Mutations in a minibinder designed against Sm D3

Target, the small nuclear ribonucleoprotein Sm D3 from Extremaceae: MTSTIGIPIKLLNEATGHLVTVEIDSGQTYRGKLIEAEDNMNCQLENINVTQRDGRVTHLDRVYIRGSHVRLFIVPDMLK

Starting binder, 82 residues: SRRAARRAFAGVVREWNRGQRENIRLLDRLKREVAAAGNSPAAQEASDAEVDRYNVRLMRRLERMLAEGERRFPDAYRRFMQ

The two are predicted to dock like this:
Amino acid sequence: MTSTIGIPIKLLNEATGHLVTVEIDSGQTYRGKLIEAEDNMNCQLENINVTQRDGRVTHLDRVYIRGSHVRLFIVPDMLK
Amino acid sequence: SRRAARRAFAGVVREWNRGQRENIRLLDRLKREVAAAGNSPAAQEASDAEVDRYNVRLMRRLERMLAEGERRFPDAYRRFMQ
């Protein structure tokens, strides 16, 4: 069972199109442009740098992340 | 003013980011407590209830902050509400 916090839809709407940081339960961190997200934090990112738990960074063009795996969903402070 | 509205919304963002970090600390502590109790179903149920209460409090706080921003800056907040 996951204990993922639901995100207010207003924050999701404003974060779309912006650079977000998503940490998943494996410890991997995805940093990329939020293309689409649901209020259960299923989300699709674009142009992603993935940081592994050992610090190695790889690049993905697109990724789909299941909300149940999300530990942190970081929205940038300076939204426009 | 538009600058004040952006500051108010940034406060909501910071509270969301902070609240998530606090939730992770809570989850880590509760996992240790459930394990110490032998992973009993009762311990797991109590853990789930505590997380749920925390999530409800955080969501209420975020919703209050958003509603206040909308009341004070209705035009600036309109594009965030729908």

The site comprised the target's N-terminal loop (M1 to P8), helical residues K10, L11, N13 and E14, strand residues E23, M41 and R71 to I74, and the C-terminal loop (V75 to K80). The starting binder met it mainly through helix 1, where W16 and Q20 hydrogen-bonded to the backbone of target F73, and N17 to that of target V75. Binder helix 2 lay along the target's N-terminal segment, and helix 3 reached target K10 and E14.

Nothing was measured in the laboratory: all structures were computed, and every effect was judged from the predicted interface. Each step mutated the current lead, initially the starting binder, and was compared with it. Mutations always refer to binder residues.

In the first step, Y54A was predicted to keep binding steady. Y54, in binder helix 2, had only grazed target I5, and alanine made no lasting contact. Elsewhere, binder D28 gained a salt bridge to target R71, while binder W16 lost contact with target P8 and binder L58 with target I5. The aromatic ring appeared dispensable, but the mutation was not kept.

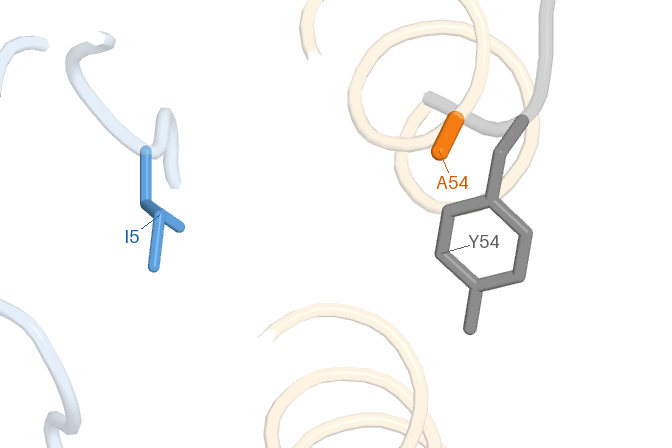
Y54A beside target I5, with the old side chain in gray, the new one in orange and target residues in blue. Here and below, any dashes link polar atoms that lie close in one sampled model; the description keeps to bonds found in a majority of the models.

Once A10V was made, the modelled interaction was about as strong as in the current lead. The helix 1 alanine had been at the edge of contact with target D77, whereas valine packed against it, as did binder V13. A nonpolar group offers a carboxylate little, which may explain why the closer fit brought no benefit. The lead was unchanged.

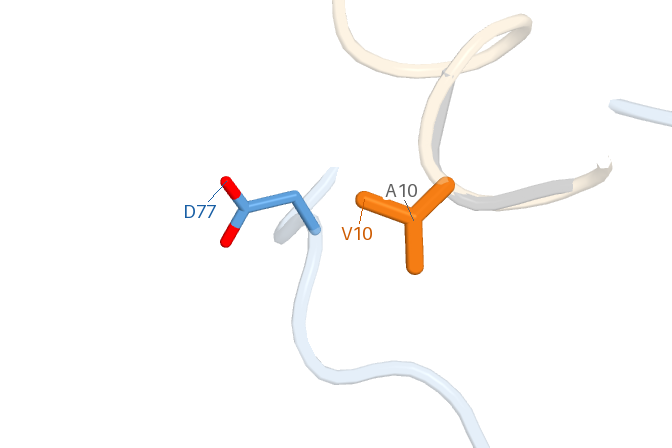
A10V with target D77.

Q20V+N23L was highly unfavorable for predicted binding, and no reliable pose was obtained. In binder helix 1, Q20 had packed against target L72 and F73 and hydrogen-bonded to the F73 backbone, while N23 had rested on target I5. Valine is shorter than glutamine and cannot form that side-chain bond, a plausible cause, although N23L may have contributed. The pair was discarded.

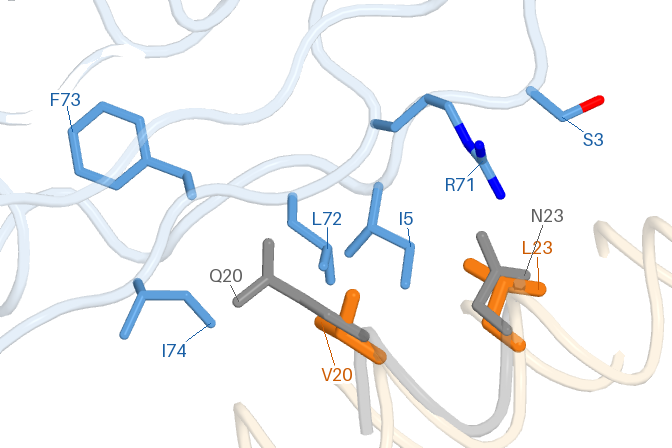
Q20V+N23L laid onto the earlier design's pose, with target S3, I5 and R71 to I74.

The next variant, F9E+A10S, fell far below the current lead in the prediction and was dropped. The model could not place it with confidence. Binder F9 had lain against target L11, E14 and L79, so glutamate would have brought a negative charge to two leucines and another acid. That seemed a greater liability than serine at the marginal contact with target D77, but the two were not separated.

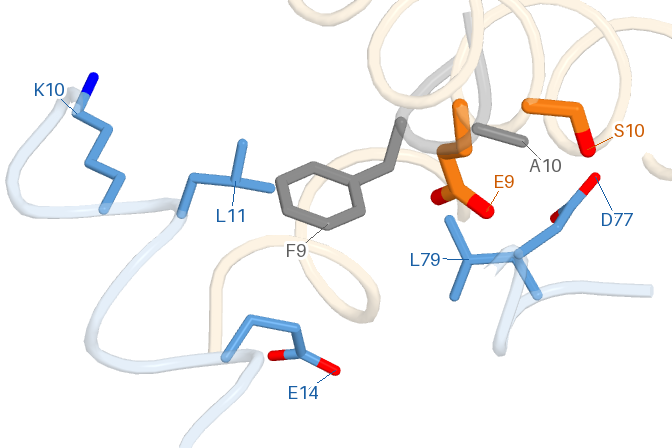
F9E+A10S with target K10, L11, E14, D77 and L79.

According to the prediction, I24P made the binder better at holding the target, and this variant became the current lead. Proline packed against target R71 and L72, as isoleucine had. Around it, binder R21 gained contact with target I74, N23 hydrogen-bonded to the backbone of target R71, and D28 formed a salt bridge with the same arginine. Binder W16 and L58 lost contact with target I5. Proline often bends a helix, and here it may have seated helix 1 more closely along the target strand. The salt bridge alone was an unlikely explanation, having also appeared with Y54A.

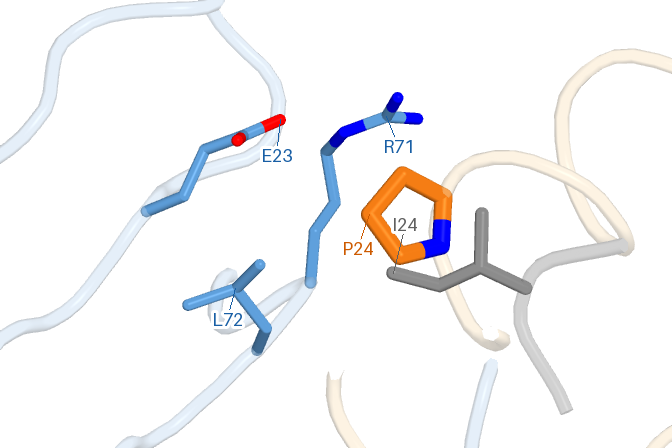
I24P with target E23, R71 and L72.

Here Q44R+L62R sharply lowered predicted binding, leaving no dependable pose, and was rejected. Both positions lay in binder helix 2, where Q44 had no stable target contact and L62 packed against target P8. A long, charged arginine is a poor substitute for leucine against a nonpolar proline ring, making L62R the likelier cause.

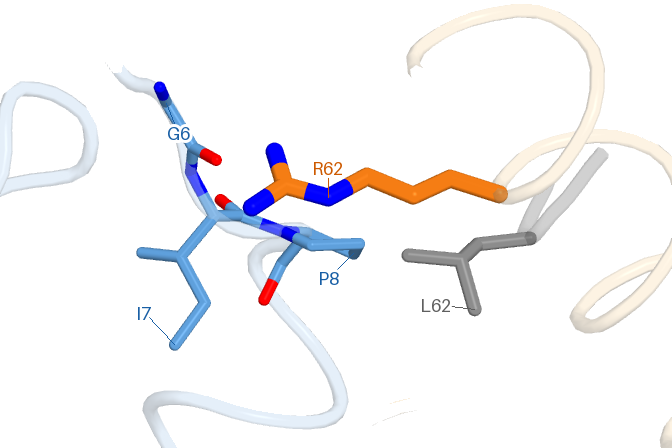
L62R laid onto the earlier design's pose, with target G6, I7 and P8.

With V34D+M81L, the computed interaction was severely undermined, and the lead stood. Position 34, in binder helix 1, had no persistent target contact before or after. In helix 3, M81 had brushed target K10, and leucine brushed target K10 and N13. The hydrogen bond from binder N23 to target R71 disappeared, but these small changes did not account for so large a decline. Aspartate, which is poorly suited to helices, may have disturbed the binder's own fold.

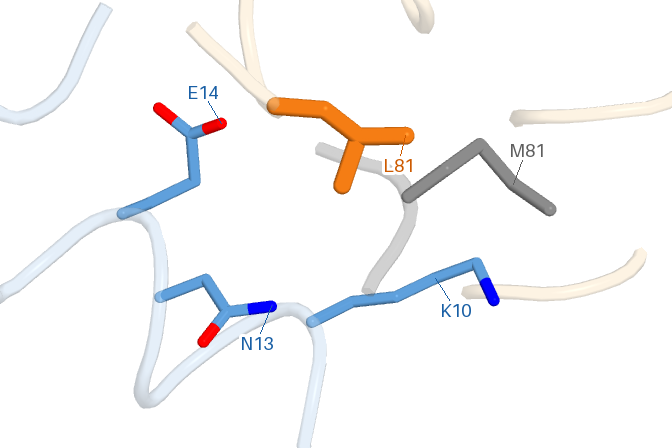
M81L with target K10, N13 and E14, the old binder laid onto the new pose.

D28Y+M81T was predicted to be very unfavorable for binding and gave no trustworthy pose. Tyrosine removed the charge through which binder D28 had paired with target R71, and threonine shortened a side chain that had only skimmed target K10. The starting binder had docked without that salt bridge, so tyrosine's bulk or the change in helix 3 may also have mattered. Neither mutation was retained.

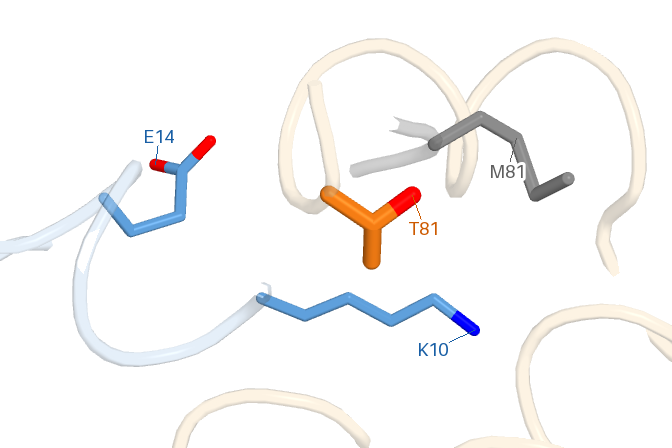
M81T with target K10 and E14.

Set against the current lead, V34A+F80S performed far worse in the model and was set aside. Its position on the target was uncertain. Binder V34 had made no regular target contact, and F80, in helix 3, had only just reached target E14, so the contacts offered little explanation. Shrinking two hydrophobic side chains may have loosened the binder's helical bundle.

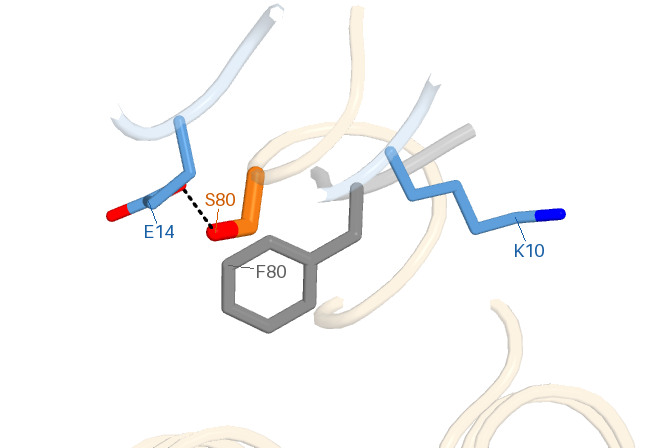
F80S with target K10 and E14.

The prediction found that N17E+P24I made the binder much worse at holding the target, with no credible pose, and the lead was kept. P24I restored the original residue against target R71 and L72, so the variant amounted to the starting binder with N17E. Binder N17 had packed on target I74 and hydrogen-bonded to the backbone of target V75. Glutamate is longer, lacks the amide's hydrogen-bond donor and would bring a negative charge near target D77, so it probably did harm beyond the loss of the proline.

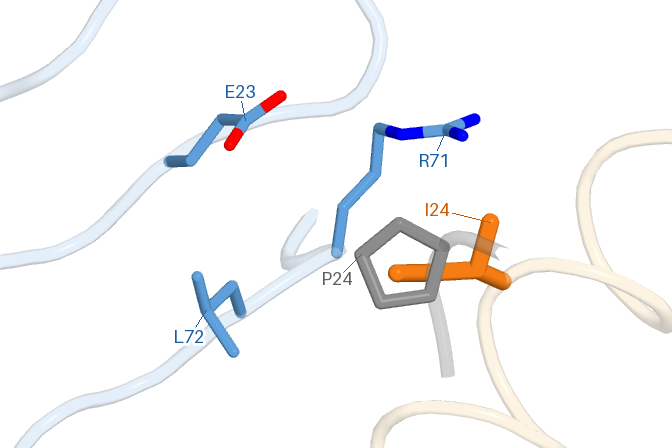
P24I with target E23, R71 and L72.

Here L62V+F80K raised predicted binding, and both mutations were carried forward. Valine preserved the contact from binder helix 2 to target P8, which binder E63 now joined. Lysine turned the faint contact between helix 3 and target E14 into a salt bridge. Binder W16 no longer packed on target G6, nor Q20 on target F73. Pairing opposite charges while keeping a nonpolar residue on the proline could explain the gain, although neither mutation was tested alone.

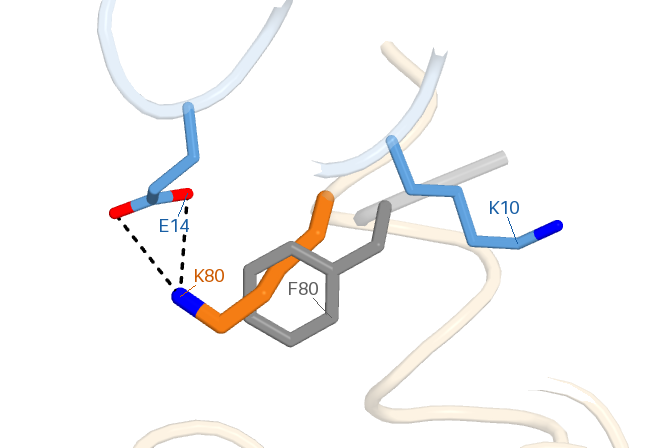
F80K with target K10 and E14.

Once R6E+W16F was introduced, the predicted interaction was weakened, and the pair was not adopted. Binder R6, early in helix 1, had packed on target L79, a contact that glutamate did not keep. Phenylalanine at position 16 retained target I7, P8 and L11 and added V75, but lost M41 and the hydrogen bond to the F73 backbone. Binder Q20 shifted its packing from target L72 to F73. The smaller ring lacks tryptophan's NH donor and apparently filled this hydrophobic patch only in part, though R6E may have shared the blame.

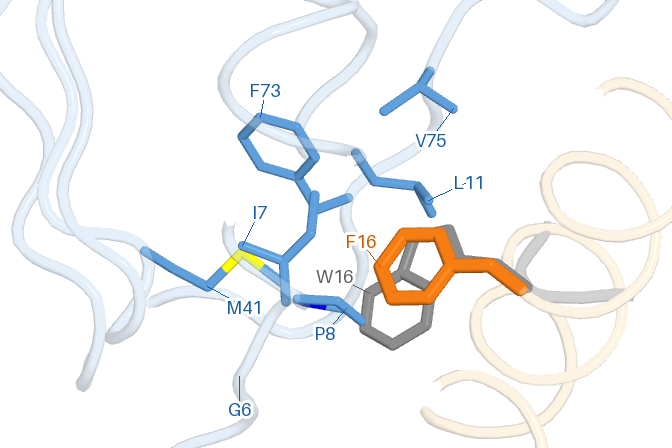
W16F with target G6, I7, P8, L11, M41, F73 and V75.

V62E+L66V was strongly unfavorable for modelled binding, yielded no convincing pose and was abandoned. In binder helix 2, V62 had packed on target P8, and L66 on target P8 and K10. Glutamate, like arginine before it, would have put a charge against the proline, while valine at position 66 shortened the other side chain covering it. Either could have undone this nonpolar contact.

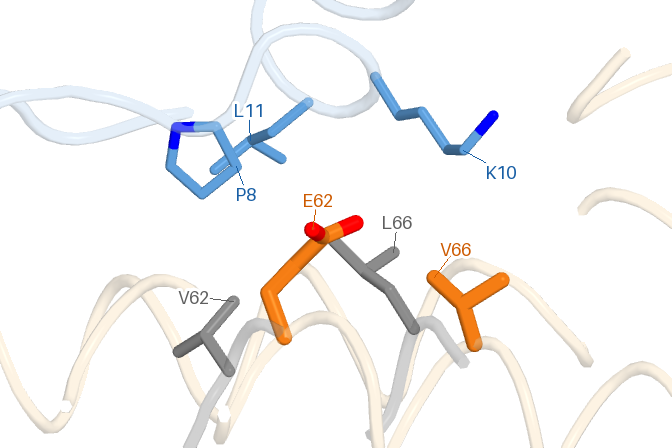
V62E+L66V with target P8, K10 and L11.

The combination V13A+L66H ranked well below the current lead in predicted binding and was not pursued. No pose could be assigned with assurance. Alanine trimmed the helix 1 side chain that had packed on target V75, and histidine placed a polar ring where leucine had covered target P8 and K10. This step alone could not distinguish the two effects.

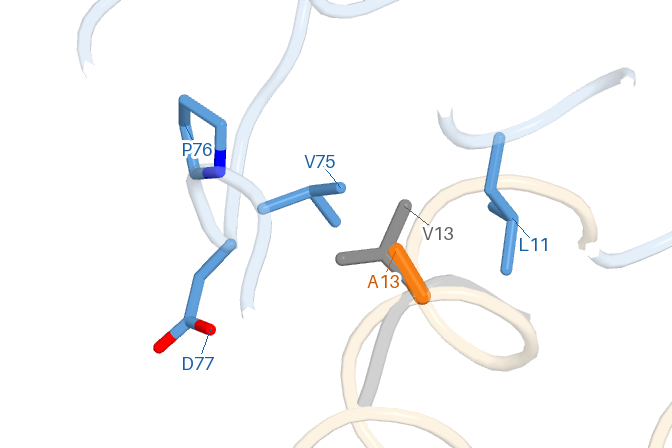
V13A with target L11, V75, P76 and D77.

According to the model, V13A+D52A improved the binder's hold on the target, giving a new lead. Binder A13 packed on target D77 in place of V75, and neighboring R14 also reached target D77. In helix 2, D52A removed a glancing contact with target I5, and binder V51 gained one with target S3. The smaller residue at position 13 may have let the target's C-terminal loop approach helix 1, but D52A could also have contributed. Because V13A was accommodated here, L66H became the likelier cause of the preceding decline.

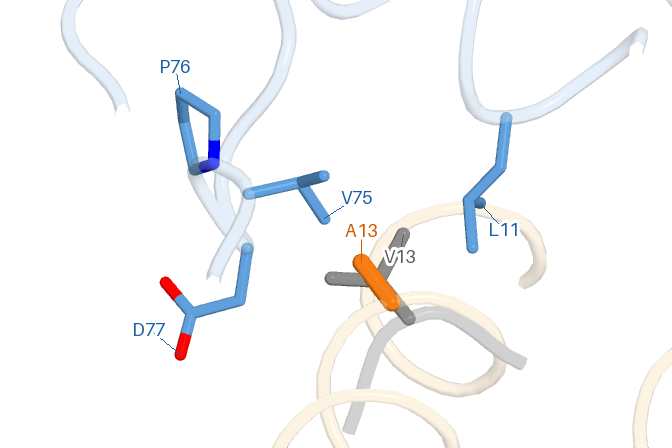
V13A with target L11, V75, P76 and D77.

Here F9L+A10N increased predicted binding and was taken into the lead. Binder F9 had packed on target L11, E14 and L79, whereas leucine packed on target K10. Binder A10 had scarcely reached target D77, but asparagine packed on target D77 and M78 and hydrogen-bonded to the backbone of L79. Binder R6 gained a salt bridge to target E14 and packing on L79, and binder V12 met target L11. Removing the ring may have made room for R6, while asparagine supplied a polar bond that valine could not. Their separate contributions remained unknown.

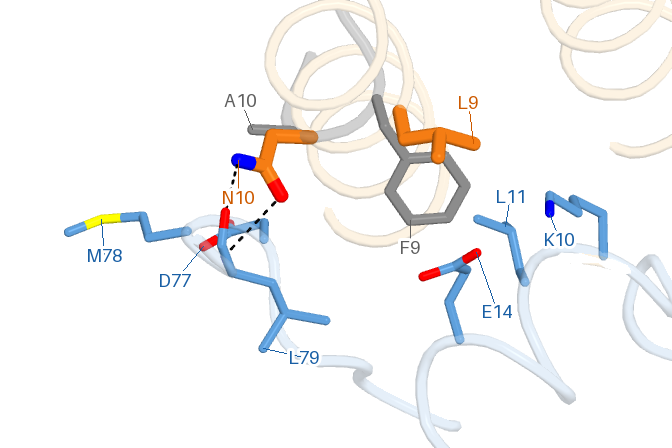
F9L+A10N with target K10, L11, E14, D77, M78 and L79.

After Q20R, the computed interaction was greatly weakened, with no well-defined pose, and the lead was retained. Binder Q20 had packed on target L72 and hydrogen-bonded to the backbone of target F73. Arginine can donate hydrogen bonds, but it is longer and would carry a positive charge toward target R71. Together with the earlier valine variant, this single mutation suggested that the position needed glutamine's particular reach and neutral amide.

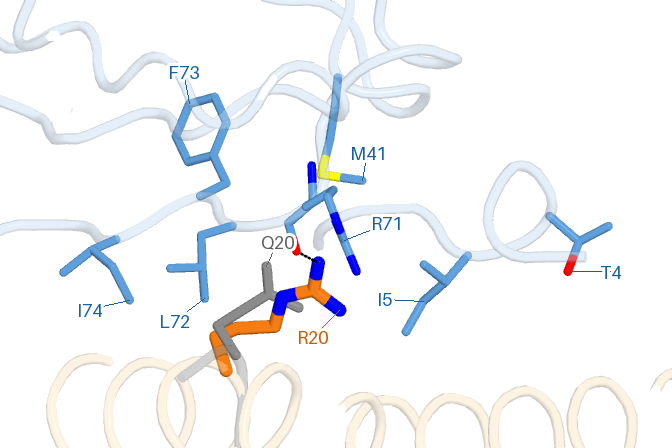
Q20R with target T4, I5, M41 and R71 to F73, and I74.

A13L+L66R was markedly unfavorable for predicted binding and was rejected. Leucine at binder position 13 exchanged target D77 for L11, V75 and L79. Arginine at position 66 lost target P8 and lay against the like-charged target K10. Binder N23 regained its bond to the target R71 backbone, but binder R6 lost its salt bridge to target E14, L9 its contact with target K10, and N10 its packing on target D77. Charge repulsion and displacement by the larger leucine were both plausible causes, and the added hydrophobic contacts did not compensate.

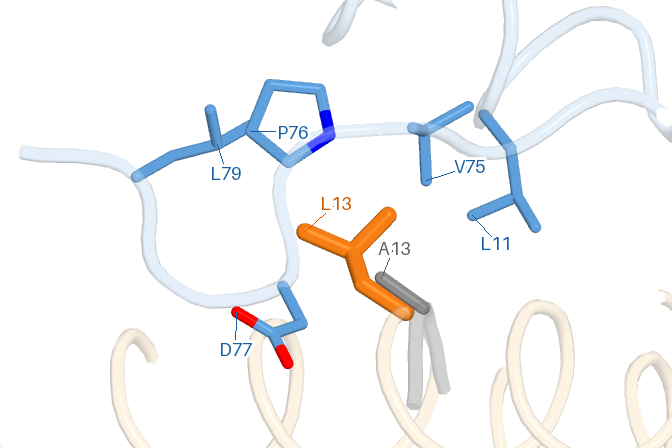
A13L with target L11, V75, P76, D77 and L79.

Compared with the current lead, A13W+W16L fared far worse in the prediction and could not be docked reliably, so it was not kept. Tryptophan probably crowded the space where binder A13 had met target D77. Leucine at position 16 could neither hydrogen-bond to the target F73 backbone nor readily span target I7, P8, L11, M41 and V75. A tryptophan one helical turn away evidently did not replace the original.

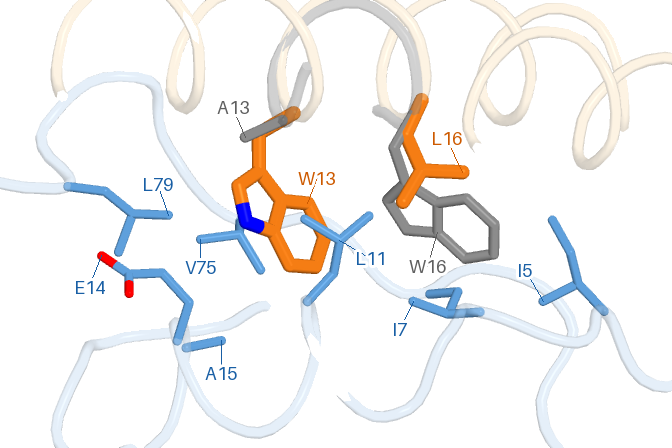
A13W+W16L with target I5, I7, L11, E14, A15, V75 and L79.

The best design overall was the lead established by F9L+A10N, carrying F9L+A10N+V13A+I24P+D52A+L62V+F80K. Its interface was modelled with confidence, and its predicted binding was far better than that of the starting binder.

Final binder: SRRAARRALNGVAREWNRGQRENPRLLDRLKREVAAAGNSPAAQEASDAEVARYNVRLMRRVERMLAEGERRFPDAYRRKMQ

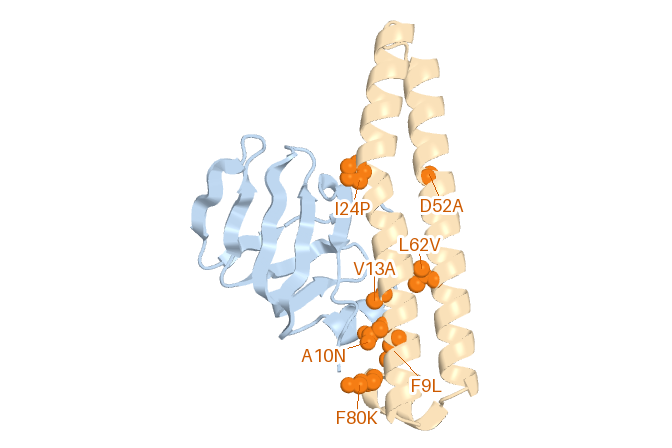
The final complex, with the target in pale blue, the binder in pale orange and side chains that differ from the start as orange spheres.

Overall, the predictions favored a helix that covered the target's hydrophobic patch and hydrogen-bonded to its exposed backbone. Binder W16 did both, packing on target I7, P8, L11, M41 and V75 and bonding to F73. The neutral amides of binder Q20, N17 and N10 bonded to the backbone of target F73, V75 and L79, respectively. Proline was preferred to isoleucine at binder position 24, beside target R71 and L72, and the best design had leucine at position 9 and a small residue at 13. Target P8 appeared best served by aliphatic side chains at binder positions 62 and 66. Complementary charges lined the edges, with binder D28 paired to target R71 and binder R6 to target E14, against which binder K80 packed in the final model.

The predictions argued against replacing binder W16, N17 or Q20, adding bulk at position 13, or placing charge at positions 9, 62 or 66, especially a positive charge beside target K10. Changes at binder V34 and M81 also accompanied large declines despite little or no target contact. Most of these cautions rested on paired mutations, and so were less certain for any individual residue.